Substitutions in a nanobody designed against a peptidase A2 domain-containing protein

The target is a peptidase A2 domain-containing protein from a Betaproteobacteria bacterium.

Target sequence: MQSVSTYSPASPASIPRVSARLAPTFTTPRPEGHLVLIGLGSRSDHVFGYVLIDSGADYVVLSEHSGLGAGIALPSKPTTTLSGVGGSVPAALMRGIDLEFQGFHIKADVMFDYSNSVDPLFGRSGILALQDLGMDQKDWHWNR

Starting nanobody, numbered sequentially along the chain: EVQLVESGGGLVQAGGSLRLSCVASGIISNLDDAAWYRQPPGNERDWVATIWDGEPLYADSVKGRFTVSRDNAKNTLYLQMNSLEPEDTATYYCWDYDNRIWGQGTLVTVSS

Predicted complex (target, then binder):
Amino acid sequence: MQSVSTYSPASPASIPRVSARLAPTFTTPRPEGHLVLIGLGSRSDHVFGYVLIDSGADYVVLSEHSGLGAGIALPSKPTTTLSGVGGSVPAALMRGIDLEFQGFHIKADVMFDYSNSVDPLFGRSGILALQDLGMDQKDWHWNR
Amino acid sequence: EVQLVESGGGLVQAGGSLRLSCVASGIISNLDDAAWYRQPPGNERDWVATIWDGEPLYADSVKGRFTVSRDNAKNTLYLQMNSLEPEDTATYYCWDYDNRIWGQGTLVTVSS
């Protein structure tokens, strides 16, 4: 489970914009961003809070429960498996899902976890969706 | 029309074993892709195990102790539960992915 970060997202303005030459971090923060699954029609958004950014994961991973609540038309049965440490879970890959990440609206491919047991992750499908908007990593990491 | 009926629950001592059955009935009953879930008292349903495309998948909390299997001739899904612990106490439900139906559940109580 993700824990509350000791970093404040509103850290003092005295911290410069991140670059390799300017201000190395003295702690080892987790790379996280604020994620929302946007509800379709009259359905409610699902707010995840800060989720792990994991470039080692192929896809954004969200629970089946969150998808159903947001009105995503999930297939009745799994279409694939999601593999990770400790084994595989049943899943369905859905393309072009509306998300809000760090306040930016993106469309990304999402692996919905039908076991509802895997923590949400912001994987490469989300990172690439930000890049497709013409954004780079510094633009969505600023609140760290 | 299509119904799932779980059976095999009961009271068992910690360390014991139970075998649960889920029988699909009706004209189009087919448990090719199915799962076991459980709902501990006062809690949400948790995934336990799935058979999907002939392959079993397990939650970490039951791996090595529980075995899901299917008897195609009887259209029945099984859950063999070994080394039971009090934390396994729950109502166990069968889920049919194709028909999107739950069974009525069977209660398993594991006493310490």

All structures and outcomes here are computed predictions, not laboratory measurements.

The first mutant combines D33N in CDR1, T50S in CDR2 and D98Y in CDR3, and it ranks worse than the starting design, which remains the baseline. It removes two negative charges and trims a threonine. Neither design is placed reliably on the target, so contacts cannot explain the difference.

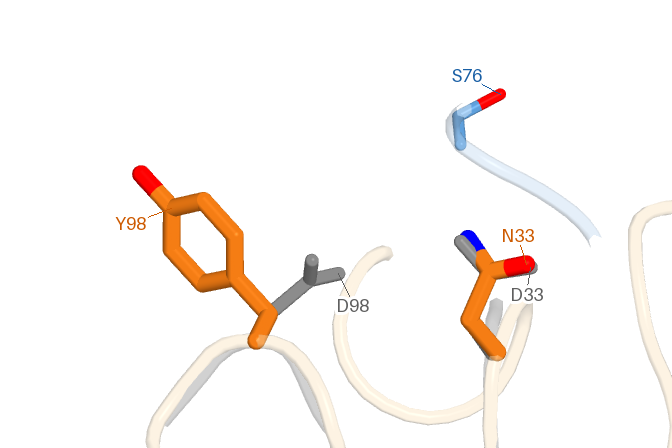
D33N and D98Y with target S76, the old binder laid onto the new pose; old side chains are gray, new ones orange and target residues blue. These views use one predicted model apiece and draw its polar contacts as dashes; the description keeps to bonds found in a majority of the models.

Y97L, in CDR3, is expected to hurt. Leucine keeps the position hydrophobic but gives up the aromatic ring and hydroxyl. The binding mode is still uncertain, so no particular contact can be blamed.

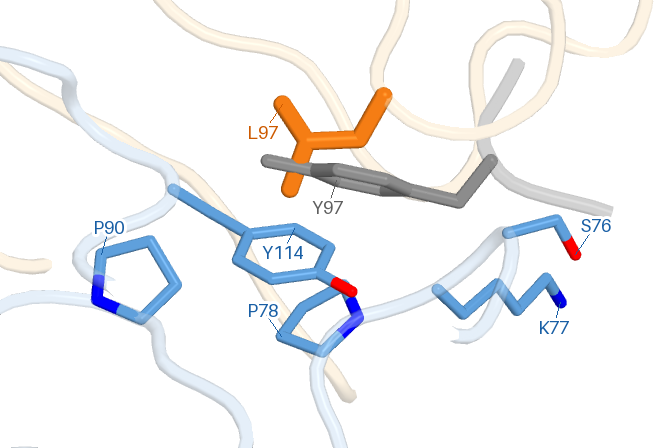
Y97L with target S76, K77, P78, P90 and Y114.

Together, T50I, Y97F and R100N also rank worse. They remove hydroxyls at binder positions 50 and 97 and a positive charge in CDR3. Again there is no dependable model of the complex to interpret, and the starting design stays.

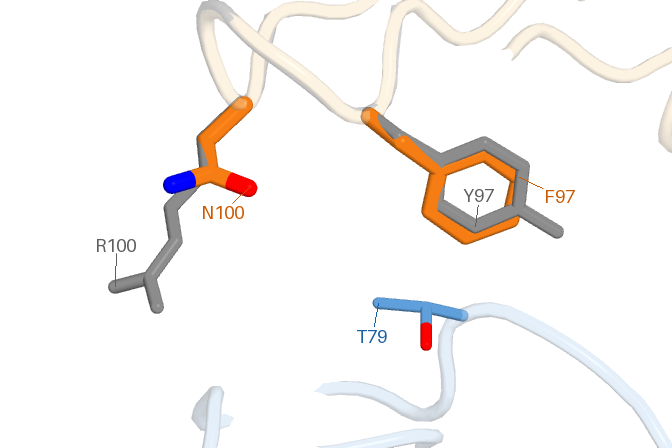
Y97F and R100N with target T79, the old binder laid onto the new pose.

The mutant carrying W52Y and Y58L in CDR2 and D98N in CDR3 ranks far better and becomes the baseline. The nanobody now has a defined position on the target. Its Y52 lies along target P78, T79 and T80, where a loop runs into a strand, and hydrogen-bonds to the backbone of T80 and T81 and to the T81 side chain. Binder L58 only grazes target S88, as N98 does S76. Although Y52 is the most engaged of the new residues, the gain cannot be assigned to any one substitution.

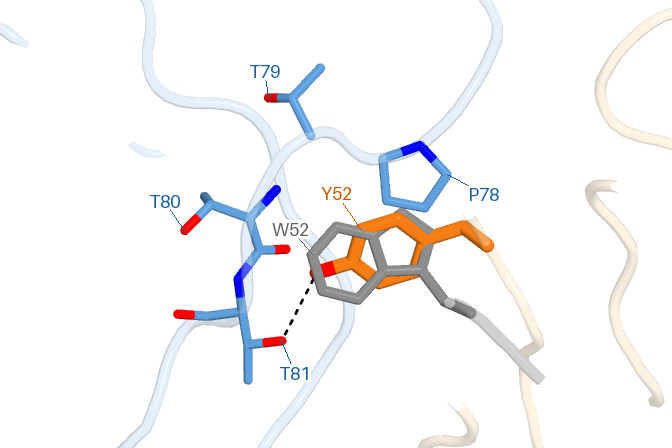
W52Y with target P78, T79, T80 and T81.

E55N, in CDR2, is expected to help and is carried forward. It replaces a negative side chain with a shorter, neutral amide. Neither residue keeps a consistent contact with the target, so the contacts leave this gain unexplained.

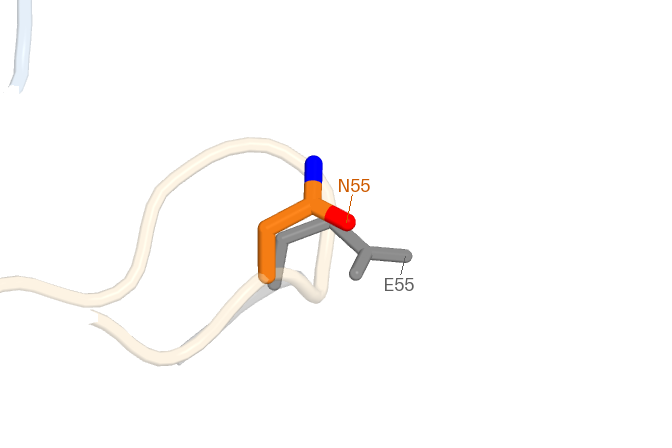
E55N, with no target residue close enough to be drawn.

Combining D33Y, Y52T and L58S gives a mutant that ranks worse than this baseline. Binder D33 forms a salt bridge with target K77, whereas Y33 only rests against K77 and P78. T52 lacks the tyrosine's hydrogen bonds and just brushes target P78 and P90, and S58 stays marginal at target S88. Binder Y97 gains contact with target Y114, but binder D53 loses its own salt bridge to K77, and D60 its hydrogen bond to the target's G87 backbone. Lost charge pairing is a plausible cause, though the substitutions are not separated here.

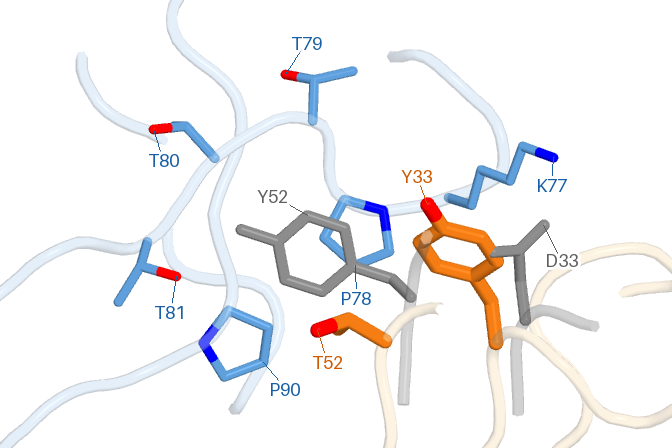
Y52T and D33Y with target K77, P78, T79, T80, T81 and P90.

D53Y, in CDR2, is expected to hurt greatly. The tyrosine still lies against target K77 but cannot replace the aspartate's salt bridge, and binder Y52 loses its hydrogen bond to the target's T81 backbone. This suggests that the lysine needs an opposite charge more than added surface.

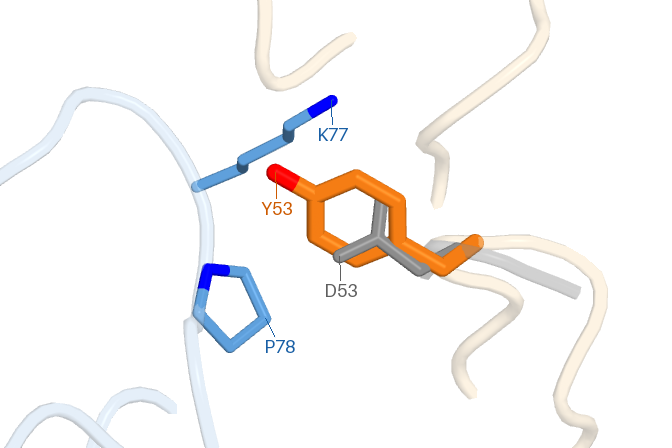
D53Y with target K77 and P78.

On its own, D33Y ranks far worse. The ring meets target K77 and P78, but the salt bridges to K77 from both D33 and D53 disappear. Binder Y52 trades its hydrogen bonds with target T81 for simple contact and a bond to the T79 backbone, and binder R100 comes against target S76. These additions evidently do not compensate. The two aspartates appear to work together in holding the lysine, and both are kept.

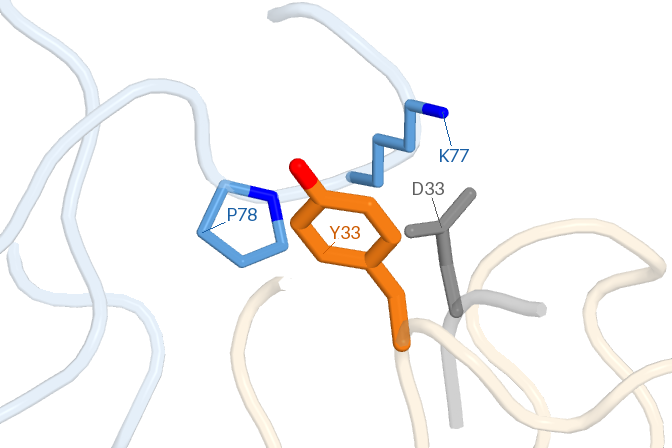
D33Y with target K77 and P78.

Y97H is expected to hurt severely. In the baseline, binder Y97 sits against target K77 and P78, and with histidine the nanobody can no longer be placed reliably. A broad tyrosine ring suits a proline ring and the hydrocarbon stem of a lysine, and the smaller, more polar imidazole probably covers them less well.

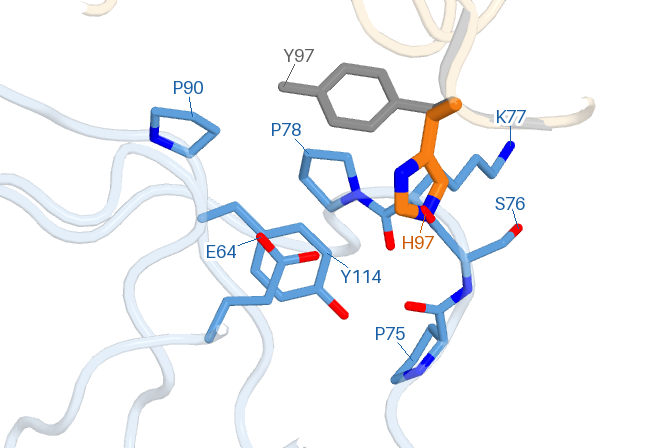
Y97H laid onto the earlier design's pose, with target E64, S76, K77, P78, P90 and Y114 among the residues drawn.

Y52F leaves the ranking essentially unchanged, and the baseline stays. Phenylalanine keeps the contacts with target P78, T79 and T80 and adds P90, while binder Y97 reaches target Y114. The hydrogen bonds to T80 and T81 are gone, so they appear to be dispensable or offset by the new contacts.

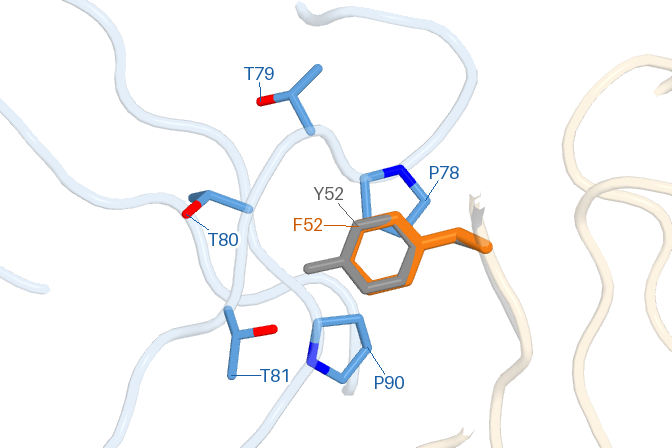
Y52F with target P78, T79, T80, T81 and P90, the old binder laid onto the new pose.

Y52V also ranks about level with the baseline and is not adopted. The short valine leaves the target's strand and touches K77 and P78, while binder L57 gains contact with target S88. Even the aromatic ring at position 52 therefore seems unnecessary.

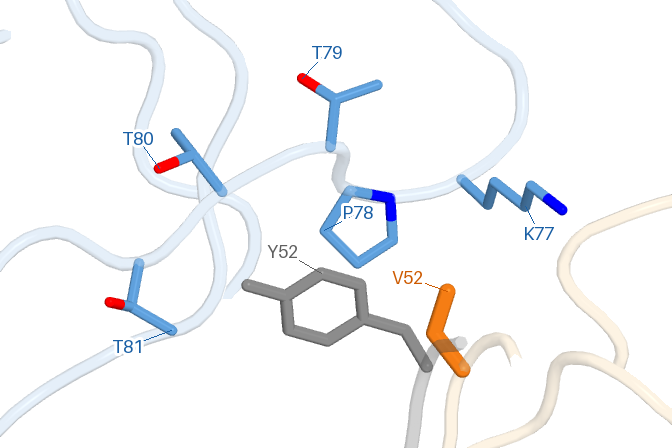
Y52V with target K77, P78, T79, T80 and T81.

Y52A ranks better and becomes the baseline. Alanine gives up all the tyrosine's contacts and touches only target K77, and the framework contacts shift. Binder W47 moves from target S115 to T81 and S88, binder Y37 exchanges a hydrogen bond to the target's Y114 backbone for contact with S115, and binder T50 leaves target P90. Since phenylalanine and valine bring no gain, one inference is that a very small side chain lets the nanobody settle more favorably against the target's strands.

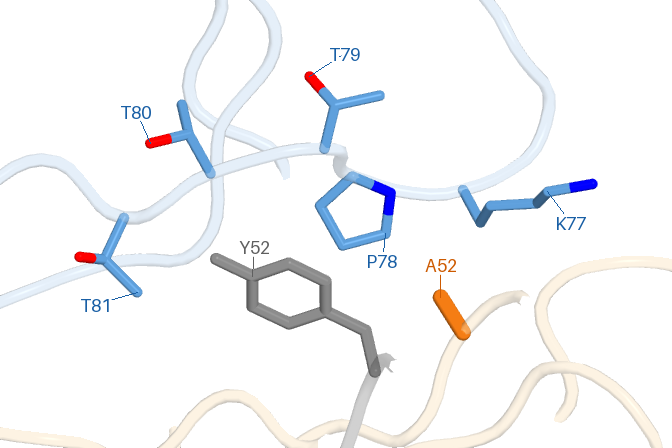
Y52A with target K77, P78, T79, T80 and T81.

The combination of D33Y, T50A and Y97A is expected to hurt badly, and it leaves the binding mode unresolved. In the baseline, D33 pairs with target K77, T50 touches P78, and Y97 covers K77, P78 and Y114. All three substitutions thus disturb the hold on the same target loop. D33Y is harmful alone in the earlier baseline, but the share of each alanine is unknown.

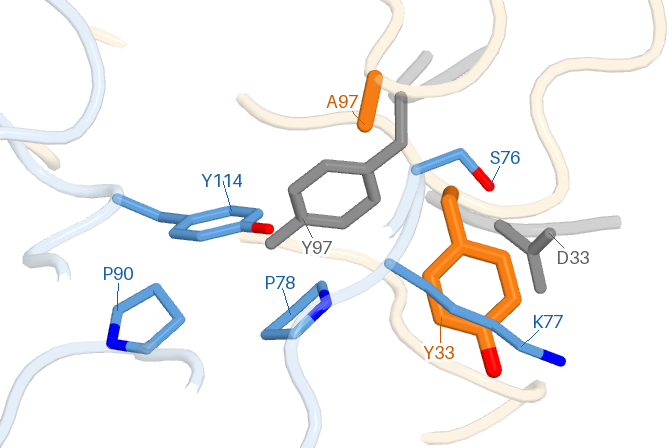
Y97A and D33Y with target S76, K77, P78, P90 and Y114.

With Y97R, the mutant ranks far worse and has no reliable placement. Arginine removes the ring that lies against target K77, P78 and Y114, and it may bring a positive charge close to the lysine. Because histidine also fares poorly, loss of the tyrosine's fit is the simpler explanation for both.

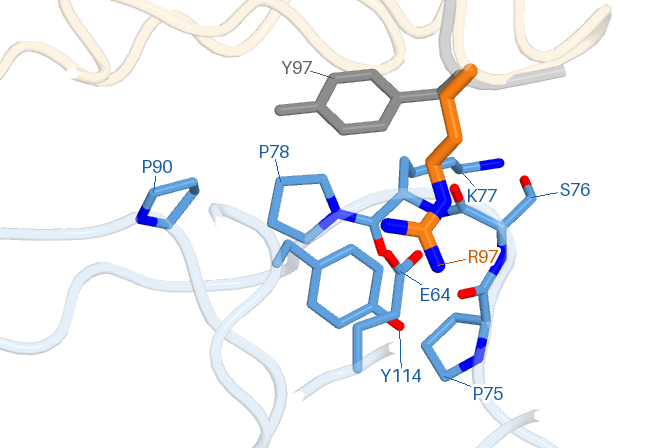
Y97R laid onto the earlier design's pose, with target E64, S76, K77, P78, P90 and Y114 among the residues drawn.

R100K, in CDR3, ranks far worse despite conserving the charge. Binder R100 forms a salt bridge with E64 on a target helix, whereas lysine finds no lasting partner. Binder Y37 and W47 slip back toward their arrangement before Y52A, and A52 replaces T50 against target P78. Arginine's longer reach and flat guanidinium group, which is well suited to a carboxylate, probably matter as well as its charge.

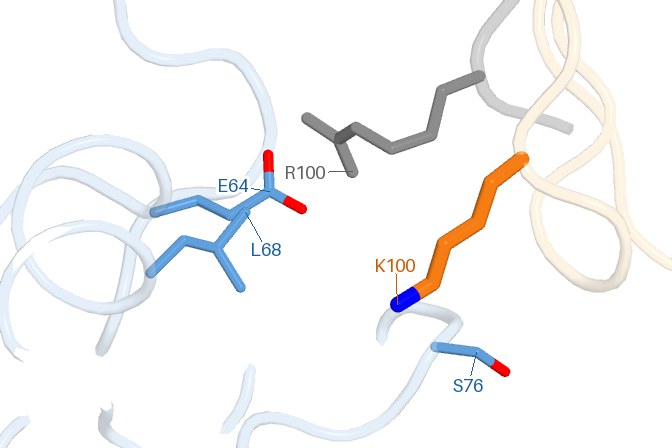
R100K with target E64, L68 and S76.

A52T, Y97F and R100S together are expected to hurt greatly, and the model no longer settles on a binding mode. They add bulk beside target K77, remove the hydroxyl from binder position 97 and eliminate the partner of target E64. The R100K result makes the lost arginine a likely contributor, but the three effects cannot be separated.

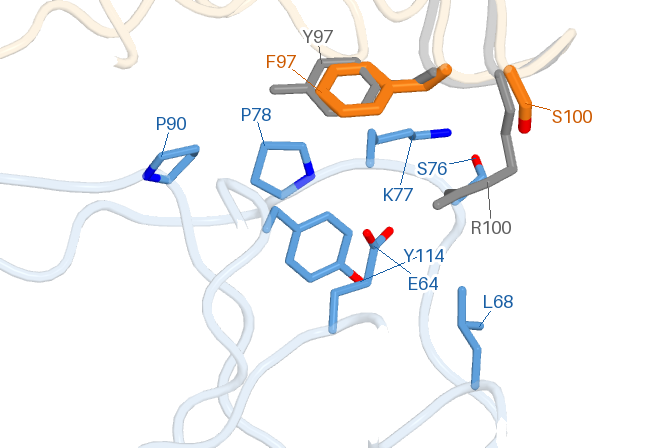
Y97F and R100S laid onto the earlier design's pose, with target E64, L68, S76, K77, P78, P90 and Y114.

The best design overall is the Y52A mutant, which differs from the start by W52A, E55N, Y58L and D98N. It ranks far better than the starting design, and its interface is predicted with confidence.

Final nanobody: EVQLVESGGGLVQAGGSLRLSCVASGIISNLDDAAWYRQPPGNERDWVATIADGNPLLADSVKGRFTVSRDNAKNTLYLQMNSLEPEDTATYYCWDYNNRIWGQGTLVTVSS

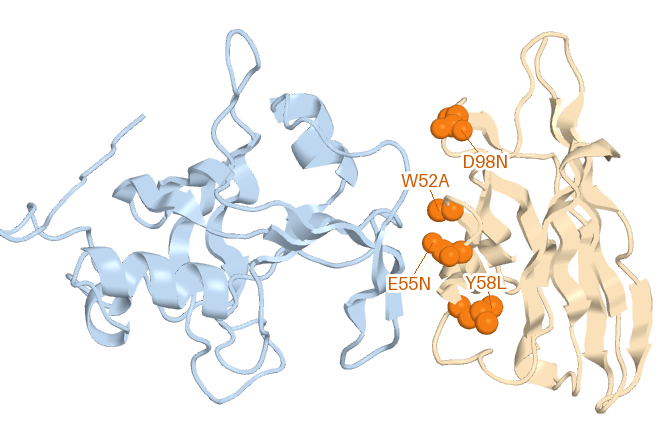
The final complex, with the target pale blue, the binder pale orange and side chains that differ from the start as orange spheres.

The predictions favor a binder that surrounds the target's K77 and P78. Aspartates at binder positions 33 and 53 pair with the lysine, and tyrosine at 97 covers both residues and target Y114. Arginine at 100 supplies the salt bridge to target E64. At position 52, alanine is preferred to tyrosine, phenylalanine or valine.

The remaining modelled contacts are not tested by single substitutions. Binder W47 lies against target T81 and the S88 to P90 strand, L57 against P78, T80 and T81, T50 against P78, and Y37 against S115. Binder D60 hydrogen-bonds to target S83 and, through its backbone, to S88, while N98 bonds to target S76. Away from the contacts, asparagine is favored over glutamate at binder position 55.

The predictions argue against trading the aspartate at 33 or 53 for an aromatic ring, replacing Y97 with histidine or arginine, and treating lysine as equivalent to R100. They favor keeping these charge pairs and the tyrosine intact, with a small side chain at position 52.